User: The target is a bacterial SCP2 domain-containing protein. Its site is largely hydrophobic, with polar groups among the greasy ones, so a binder must cover nonpolar surface without stranding hydrogen-bonding partners. How does a 64-residue minibinder manage that?

Target: MPVQFLSDEWVEGVKQRLNASESFRKNAGTAKAKLQQVITGGPDGERRYWIKIEDGQIDMGPGDIEQPDATITQDYETAAGMARSEVSPVSAFMTGKLKVNGSMMLLMQLQGAIAELPRAMEEMDIDY

Starting binder: MTKKERKILIILLMSFVRTINAIRALLAKERYKRGEITKEEFEKIMKSVRESEEAVDRVMRKVK

Predicted complex (target, then binder):
């Protein structure tokens, strides 16, 4: 039975798979990071969601997280274009379409761990 | 959450991963250029980036 994105089952499945990954656990270590995302101008207006990495585990949810360590802001067309490999993230960054406010050091510290999310999702039978 | 809303959130998460991959690649290139990491370390990072980008591509093909 397919797993619905962001359901409790999805969150637990991602946590389990990432925590079984030695690369993720090593990169995440004891780091604690709260990452706020702000996406403007989308089909449903502004969307806000957060990602929290703590003690080798990942959690995500809609809305705001208190005292985020970093906030990533971009419009929907930029985000969708990047996801489809039609917009360069470097170009978006340099032109101000993609903004990062806060601790870039924590993002660098966790970059390897975050990069493993798509493979974790592939190992699950997700209802796309 | 509707199927449309779910699709949008998946797209946004994949966009975030691509942003991180771009930062990883840029930083690795600069560190290698400055002699701060070896060629082996640089190539390992770039392989990891490529693998992550390929996984994003596969996820995005499923999101229709």

Expert: Comparing variants shows what suits each position. All structures and outcomes here are computed predictions, with nothing measured at the bench. Each variant is judged against the parent, the best design so far, and only an improvement is carried forward.

User: Binder E36, in a loop, has no steady target contact. Does E36S weaken the hold?

Expert: No, the predicted hold is about the same. Serine makes no lasting contact either, which probably explains the indifference.

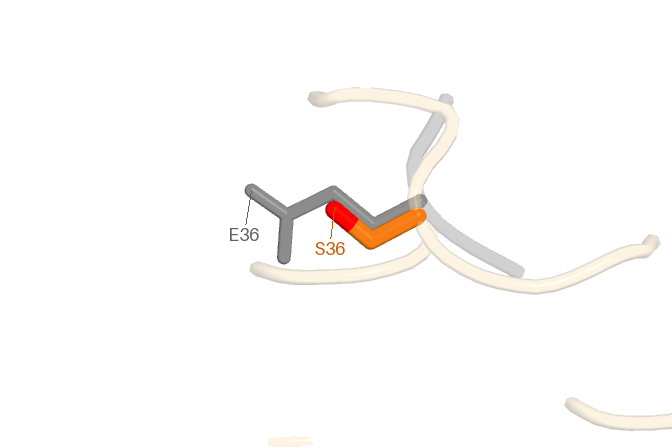
E36S is shown with the old side chain gray and the new orange; target residues, blue in close-ups, are too distant to appear. Dashes in these pictures mark polar contacts in a single prediction; the description keeps to bonds found in a majority of the models.

User: Binder V59, in helix 2, rests against target Y128. Is V59M an upgrade?

Expert: No, it is a predicted downgrade. Methionine adds target M121 and E122, but binder R6 loses its salt bridge to target D127. The longer side chain may shift how the binder sits.

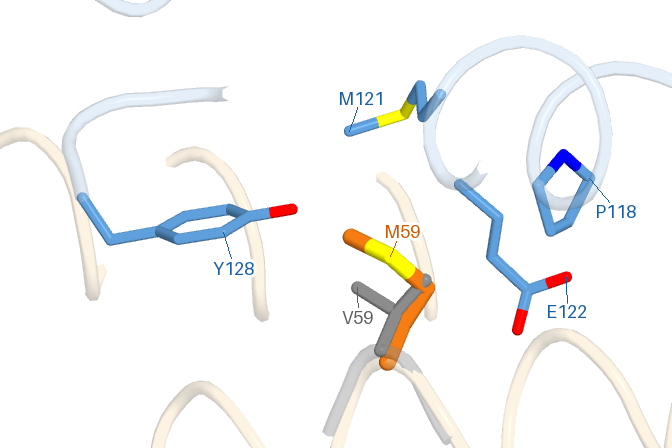
V59M appears with target P118, M121, E122 and Y128.

User: Binder F16, in helix 1, nestles among target L35, Q37, I51, I72 and I114. How does F16Y fare?

Expert: It fares worse in the prediction. Tyrosine keeps those neighbours and reaches target L107, while binder S15 loses its hydrogen bond to the target's A79 backbone. This mostly greasy pocket may poorly accommodate a larger, more polar ring.

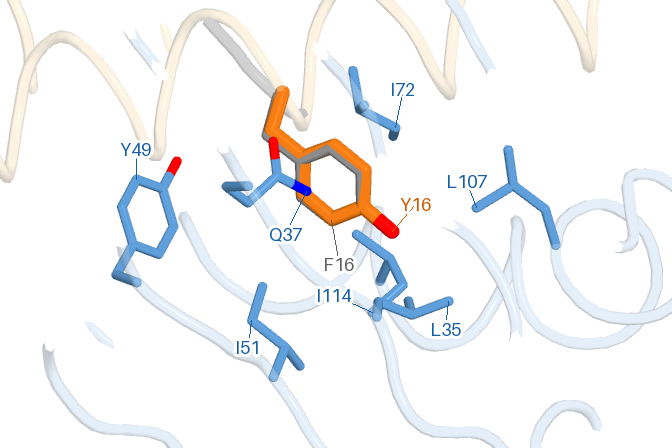
F16Y appears with target L35, Q37, I51, I72, L107 and I114.

User: Binder L12, in helix 1, touches target I39, Y49 and Y76, with a backbone hydrogen bond to Y49. Does L12I hurt or help?

Expert: Neither, as modelled. Isoleucine retains target I39 and Y49 but loses Y76 and that bond, and binder S15 loses its bond to target A79. Similar hydrophobic bulk apparently suffices, and losing the S15 bond is not always costly.

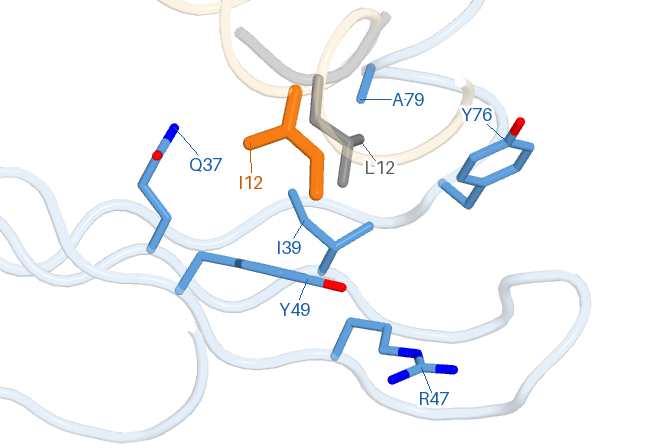
L12I appears with target I39, Y49, Y76 and A79.

User: Binder A55, in helix 2, meets target P118. Does A55V loosen the hold?

Expert: No, the computed hold is essentially unchanged. Valine also reaches target E122, while some packing elsewhere disappears, perhaps cancelling any gain.

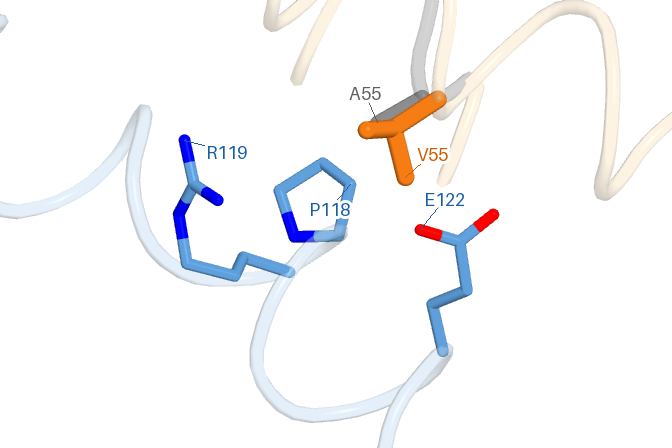
A55V appears with target P118, R119 and E122.

User: Binder I11, in helix 1, lies against target A80. Is I11T an upgrade?

Expert: Yes, it is a predicted upgrade and becomes the parent. Threonine still touches target A80, and binder R6 now leans on target D127 and Y128. A smaller, more polar side chain may let the helix settle better, though the local contact doesn't explain the gain.

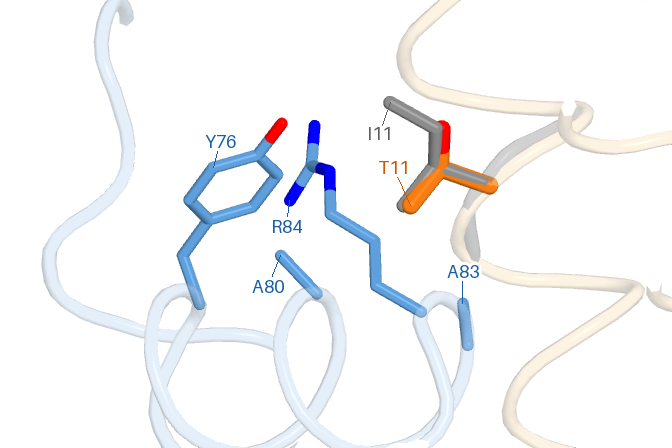
I11T appears with target Y76, A80, A83 and R84.

User: The binder's M60, in helix 2, contacts target A83. How does M60H compare with the new parent?

Expert: It is predicted to fare worse. Histidine meets target R84 instead, and binder R6 loses its packing against target F5, D127 and Y128. Flexible, nonpolar methionine probably fits beside the alanine better than a polar ring does.

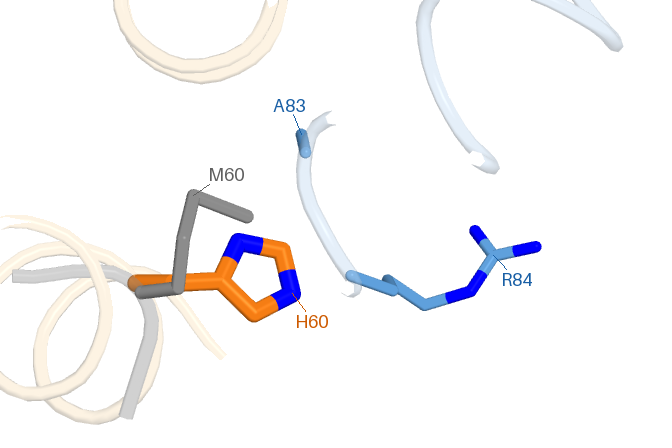
M60H appears with target A83 and R84.

User: In this parent, binder F16 touches target L35, I51, I72 and I114. Say whether F16W hurts or helps.

Expert: It hurts predicted binding. Tryptophan adds target Q37, but binder S15 loses its bond to target A79, and binder R6 slips off target Y128. Together with tyrosine, this suggests a pocket sized for phenylalanine.

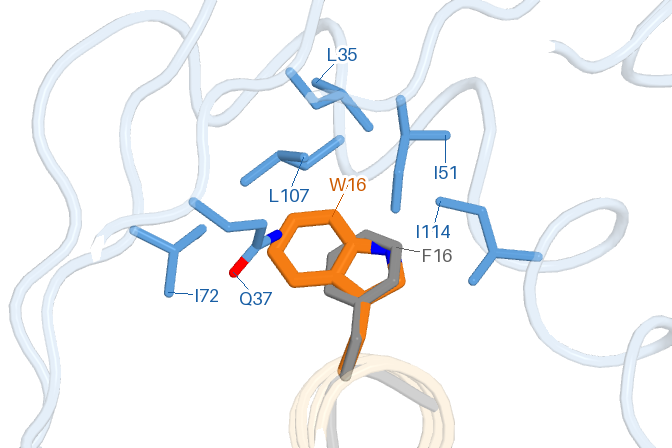
F16W appears with target L35, Q37, I51, I72 and I114.

User: Binder R18, in helix 1, hydrogen-bonds to the backbone of target M82 and A83 and lies against A83 and S85. Does R18F reduce the hold?

Expert: Yes, the predicted hold drops sharply. No reliable bound arrangement emerges, so the new contacts are unknown. Phenylalanine cannot donate hydrogen bonds to backbone carbonyls, so the mutation probably removes a polar anchor.

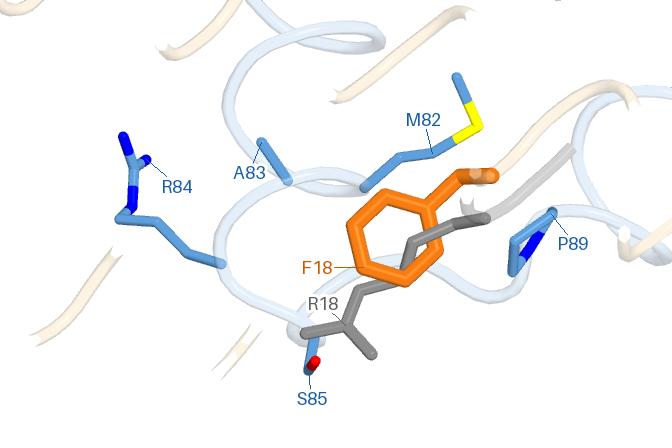
R18F appears with target M82, A83, R84, S85 and P89.

User: Back at binder V59, the neighbour of target Y128, is V59F an upgrade?

Expert: No, it is modelled as a downgrade. The ring touches target P118, M121, E122 and Y128, while binder R58 loses its packing against target E122. As with methionine, extra bulk seems to disturb the surrounding fit.

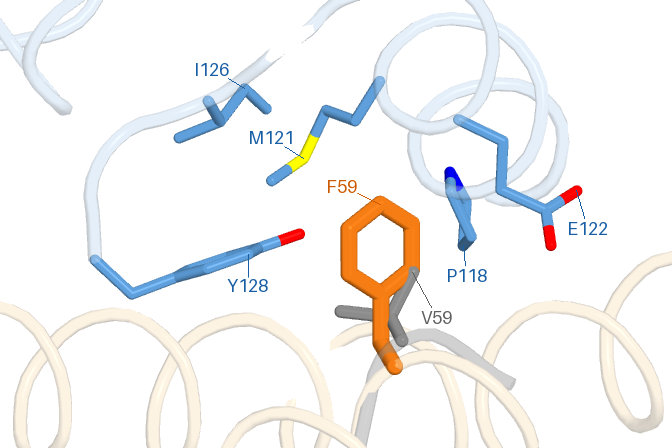
V59F appears with target P118, M121, E122 and Y128.

User: Binder R31, in helix 1, makes no consistent target contact. How does R31L fare?

Expert: It fares far better in the prediction and becomes the parent. Leucine has no steady contact in this variant either. Far away, binder M1 moves from target L6 to D8, and binder R6 trades packing on target F5 and D127 for W10. Removing a charge or favouring the helix may improve the seating, but direct contacts don't explain it.

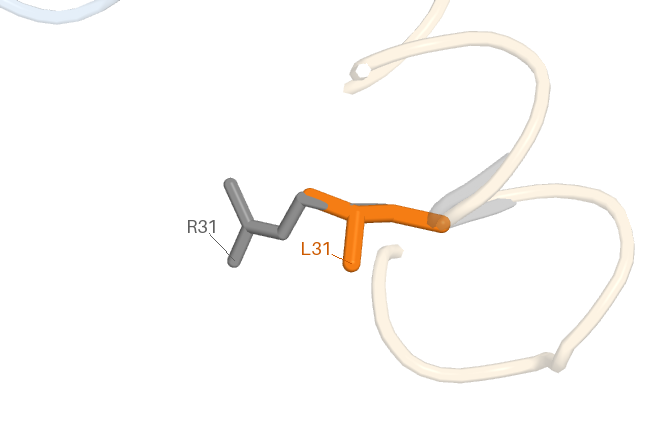
R31L is shown with the old binder overlaid on the new pose and no target residue near enough to draw.

User: Binder M14, in helix 1, fits against target L117, P118 and M121. Does M14F hurt or help?

Expert: It hurts predicted binding badly. Phenylalanine keeps target P118 and M121 but loses L117, and the binder's new contacts through M1 and R6 disappear. A rigid ring probably cannot follow this surface as methionine does.

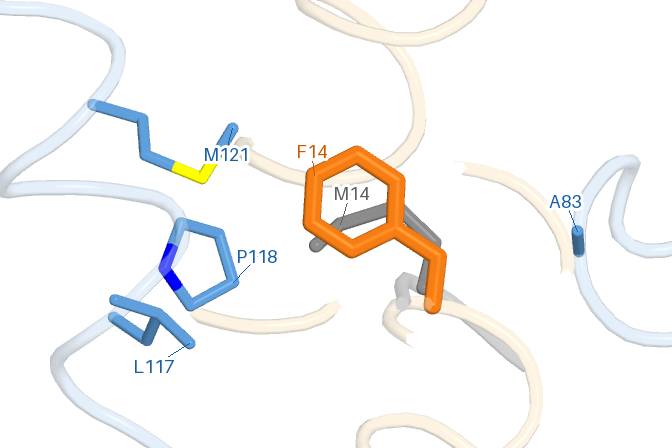
M14F appears with target A83, L117, P118 and M121.

User: Binder R24, in helix 1, touches target M108 and Q111 and hydrogen-bonds to the M108 backbone. Does R24T weaken the hold?

Expert: No, the predicted hold becomes firmer, making this the parent. Threonine keeps both neighbours without the bond. Binder I23 gains target F93 and V100, and binder L26 also reaches that F93. The shorter side chain may let this stretch settle onto the hydrophobic surface.

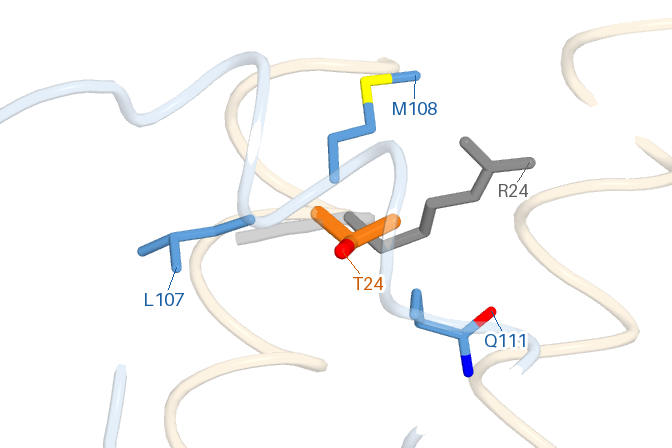
R24T appears with target L107, M108 and Q111.

User: Binder I20, in helix 1, sits against target L107, Q111 and I114. Is I20Y an upgrade?

Expert: No, it is a large predicted downgrade. Tyrosine leaves target Q111 and extends to L35 and I72, while binder I23 loses target F93. It probably crowds the pocket that binder F16 occupies.

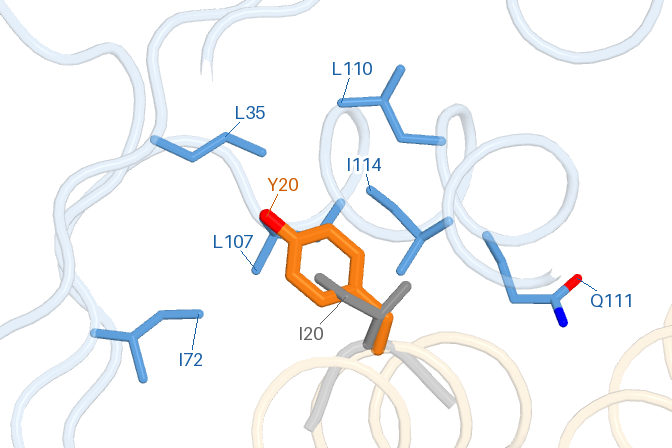
I20Y appears with target L35, I72, L107, Q111 and I114.

User: Binder T19, in helix 1, contacts target I72 and L98. How does T19S fare?

Expert: About equally, by prediction. Serine keeps only target L98, and binder I20 loses target I114. Threonine's methyl group seems to contribute little.

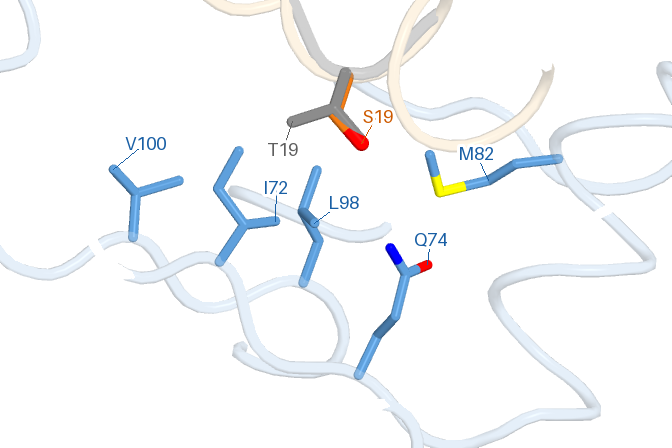
T19S appears with target I72, Q74, M82, L98 and V100.

User: Binder K7, in helix 1, just grazes target Y128. Does K7A hurt or help?

Expert: Neither, in the prediction. Alanine makes no steady contact, and such a marginal touch is apparently dispensable.

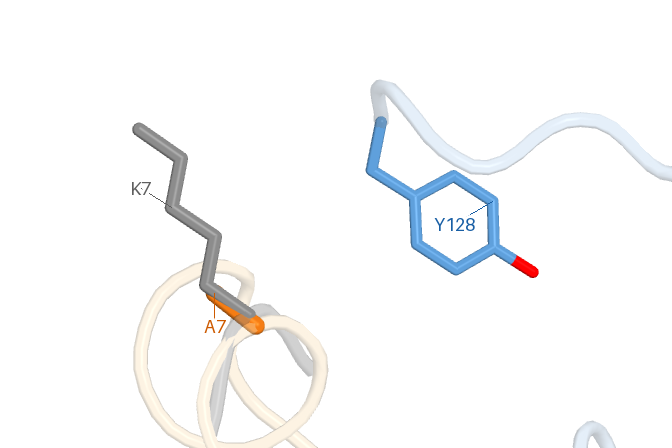
K7A appears with target Y128.

User: Binder A55 still rests on target P118. Does A55H reduce the hold?

Expert: No, the expected hold stays about level. Histidine keeps target P118, adds R119 and hydrogen-bonds to E122. Competition from water may leave that bond worth little.

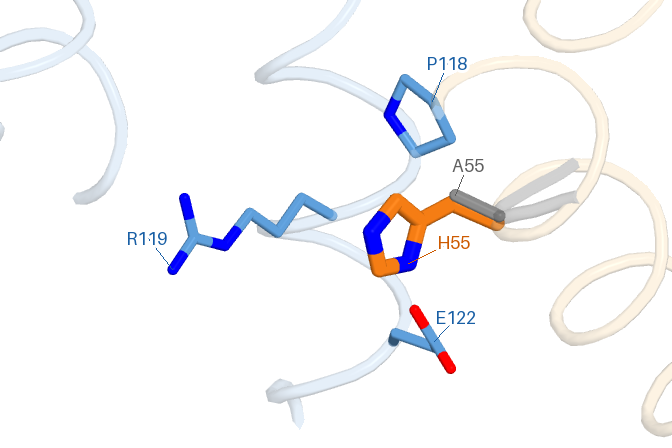
A55H appears with target P118, R119 and E122.

User: Binder V49, in helix 2, touches target Q111. Is V49L an upgrade?

Expert: No, it is a predicted sideways move. Leucine meets the same residue, while binder S48 loses its backbone hydrogen bond to it. Either aliphatic side chain seems adequate.

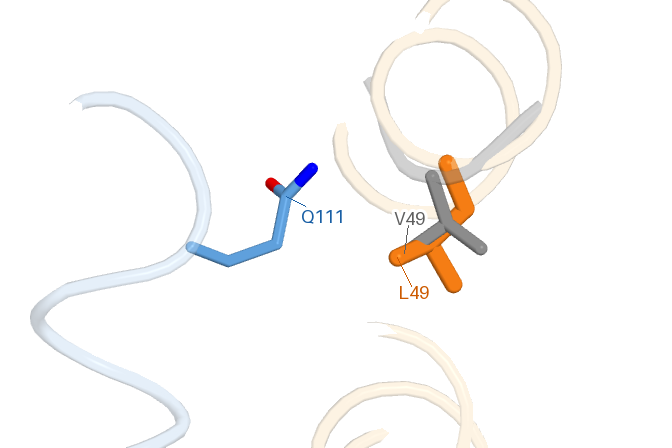
V49L appears with target Q111.

User: Which design comes out best overall?

Expert: The one carrying I11T/R24T/R31L. It is predicted to bind far better than the start, with a confidently modelled interface.

Final binder: MTKKERKILITLLMSFVRTINAITALLAKELYKRGEITKEEFEKIMKSVRESEEAVDRVMRKVK

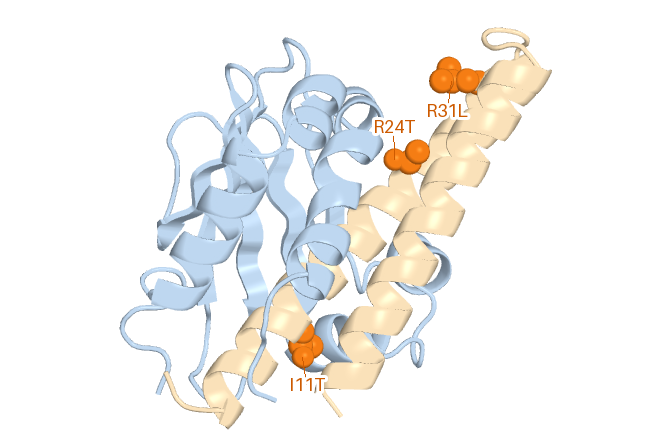
The final complex shows the target in pale blue and the binder in pale orange, with I11T/R24T/R31L as orange spheres.

User: What does this target want from a binder?

Expert: The predictions favor a closely fitted hydrophobic face on helix 1. Binder F16 fills the pocket around target L35, I51, I72 and I114, with aliphatic I20 beside it on the binder. Flexible binder M14 covers target L117, P118 and M121. Binder R18 supplies the apparent polar anchor, bonding to the target backbone at M82 and A83.

They also favor threonine at binder positions 11 and 24, and leucine over arginine at 31. In the final model, binder L31 does reach target M105 and M108, extending the hydrophobic patch formed by binder I23, L26 and L27. On helix 2, compact V59 and nonpolar M60 are preferred. Binder positions 7, 12, 19, 36, 49 and 55 tolerate the replacements tried.

The predictions disfavor larger rings at binder position 16, aromatics in place of M14, R18 or I20, extra bulk at 59 and histidine at 60. Several of those side chains touch more of the target and still fare worse, so fit appears to matter more than added contact.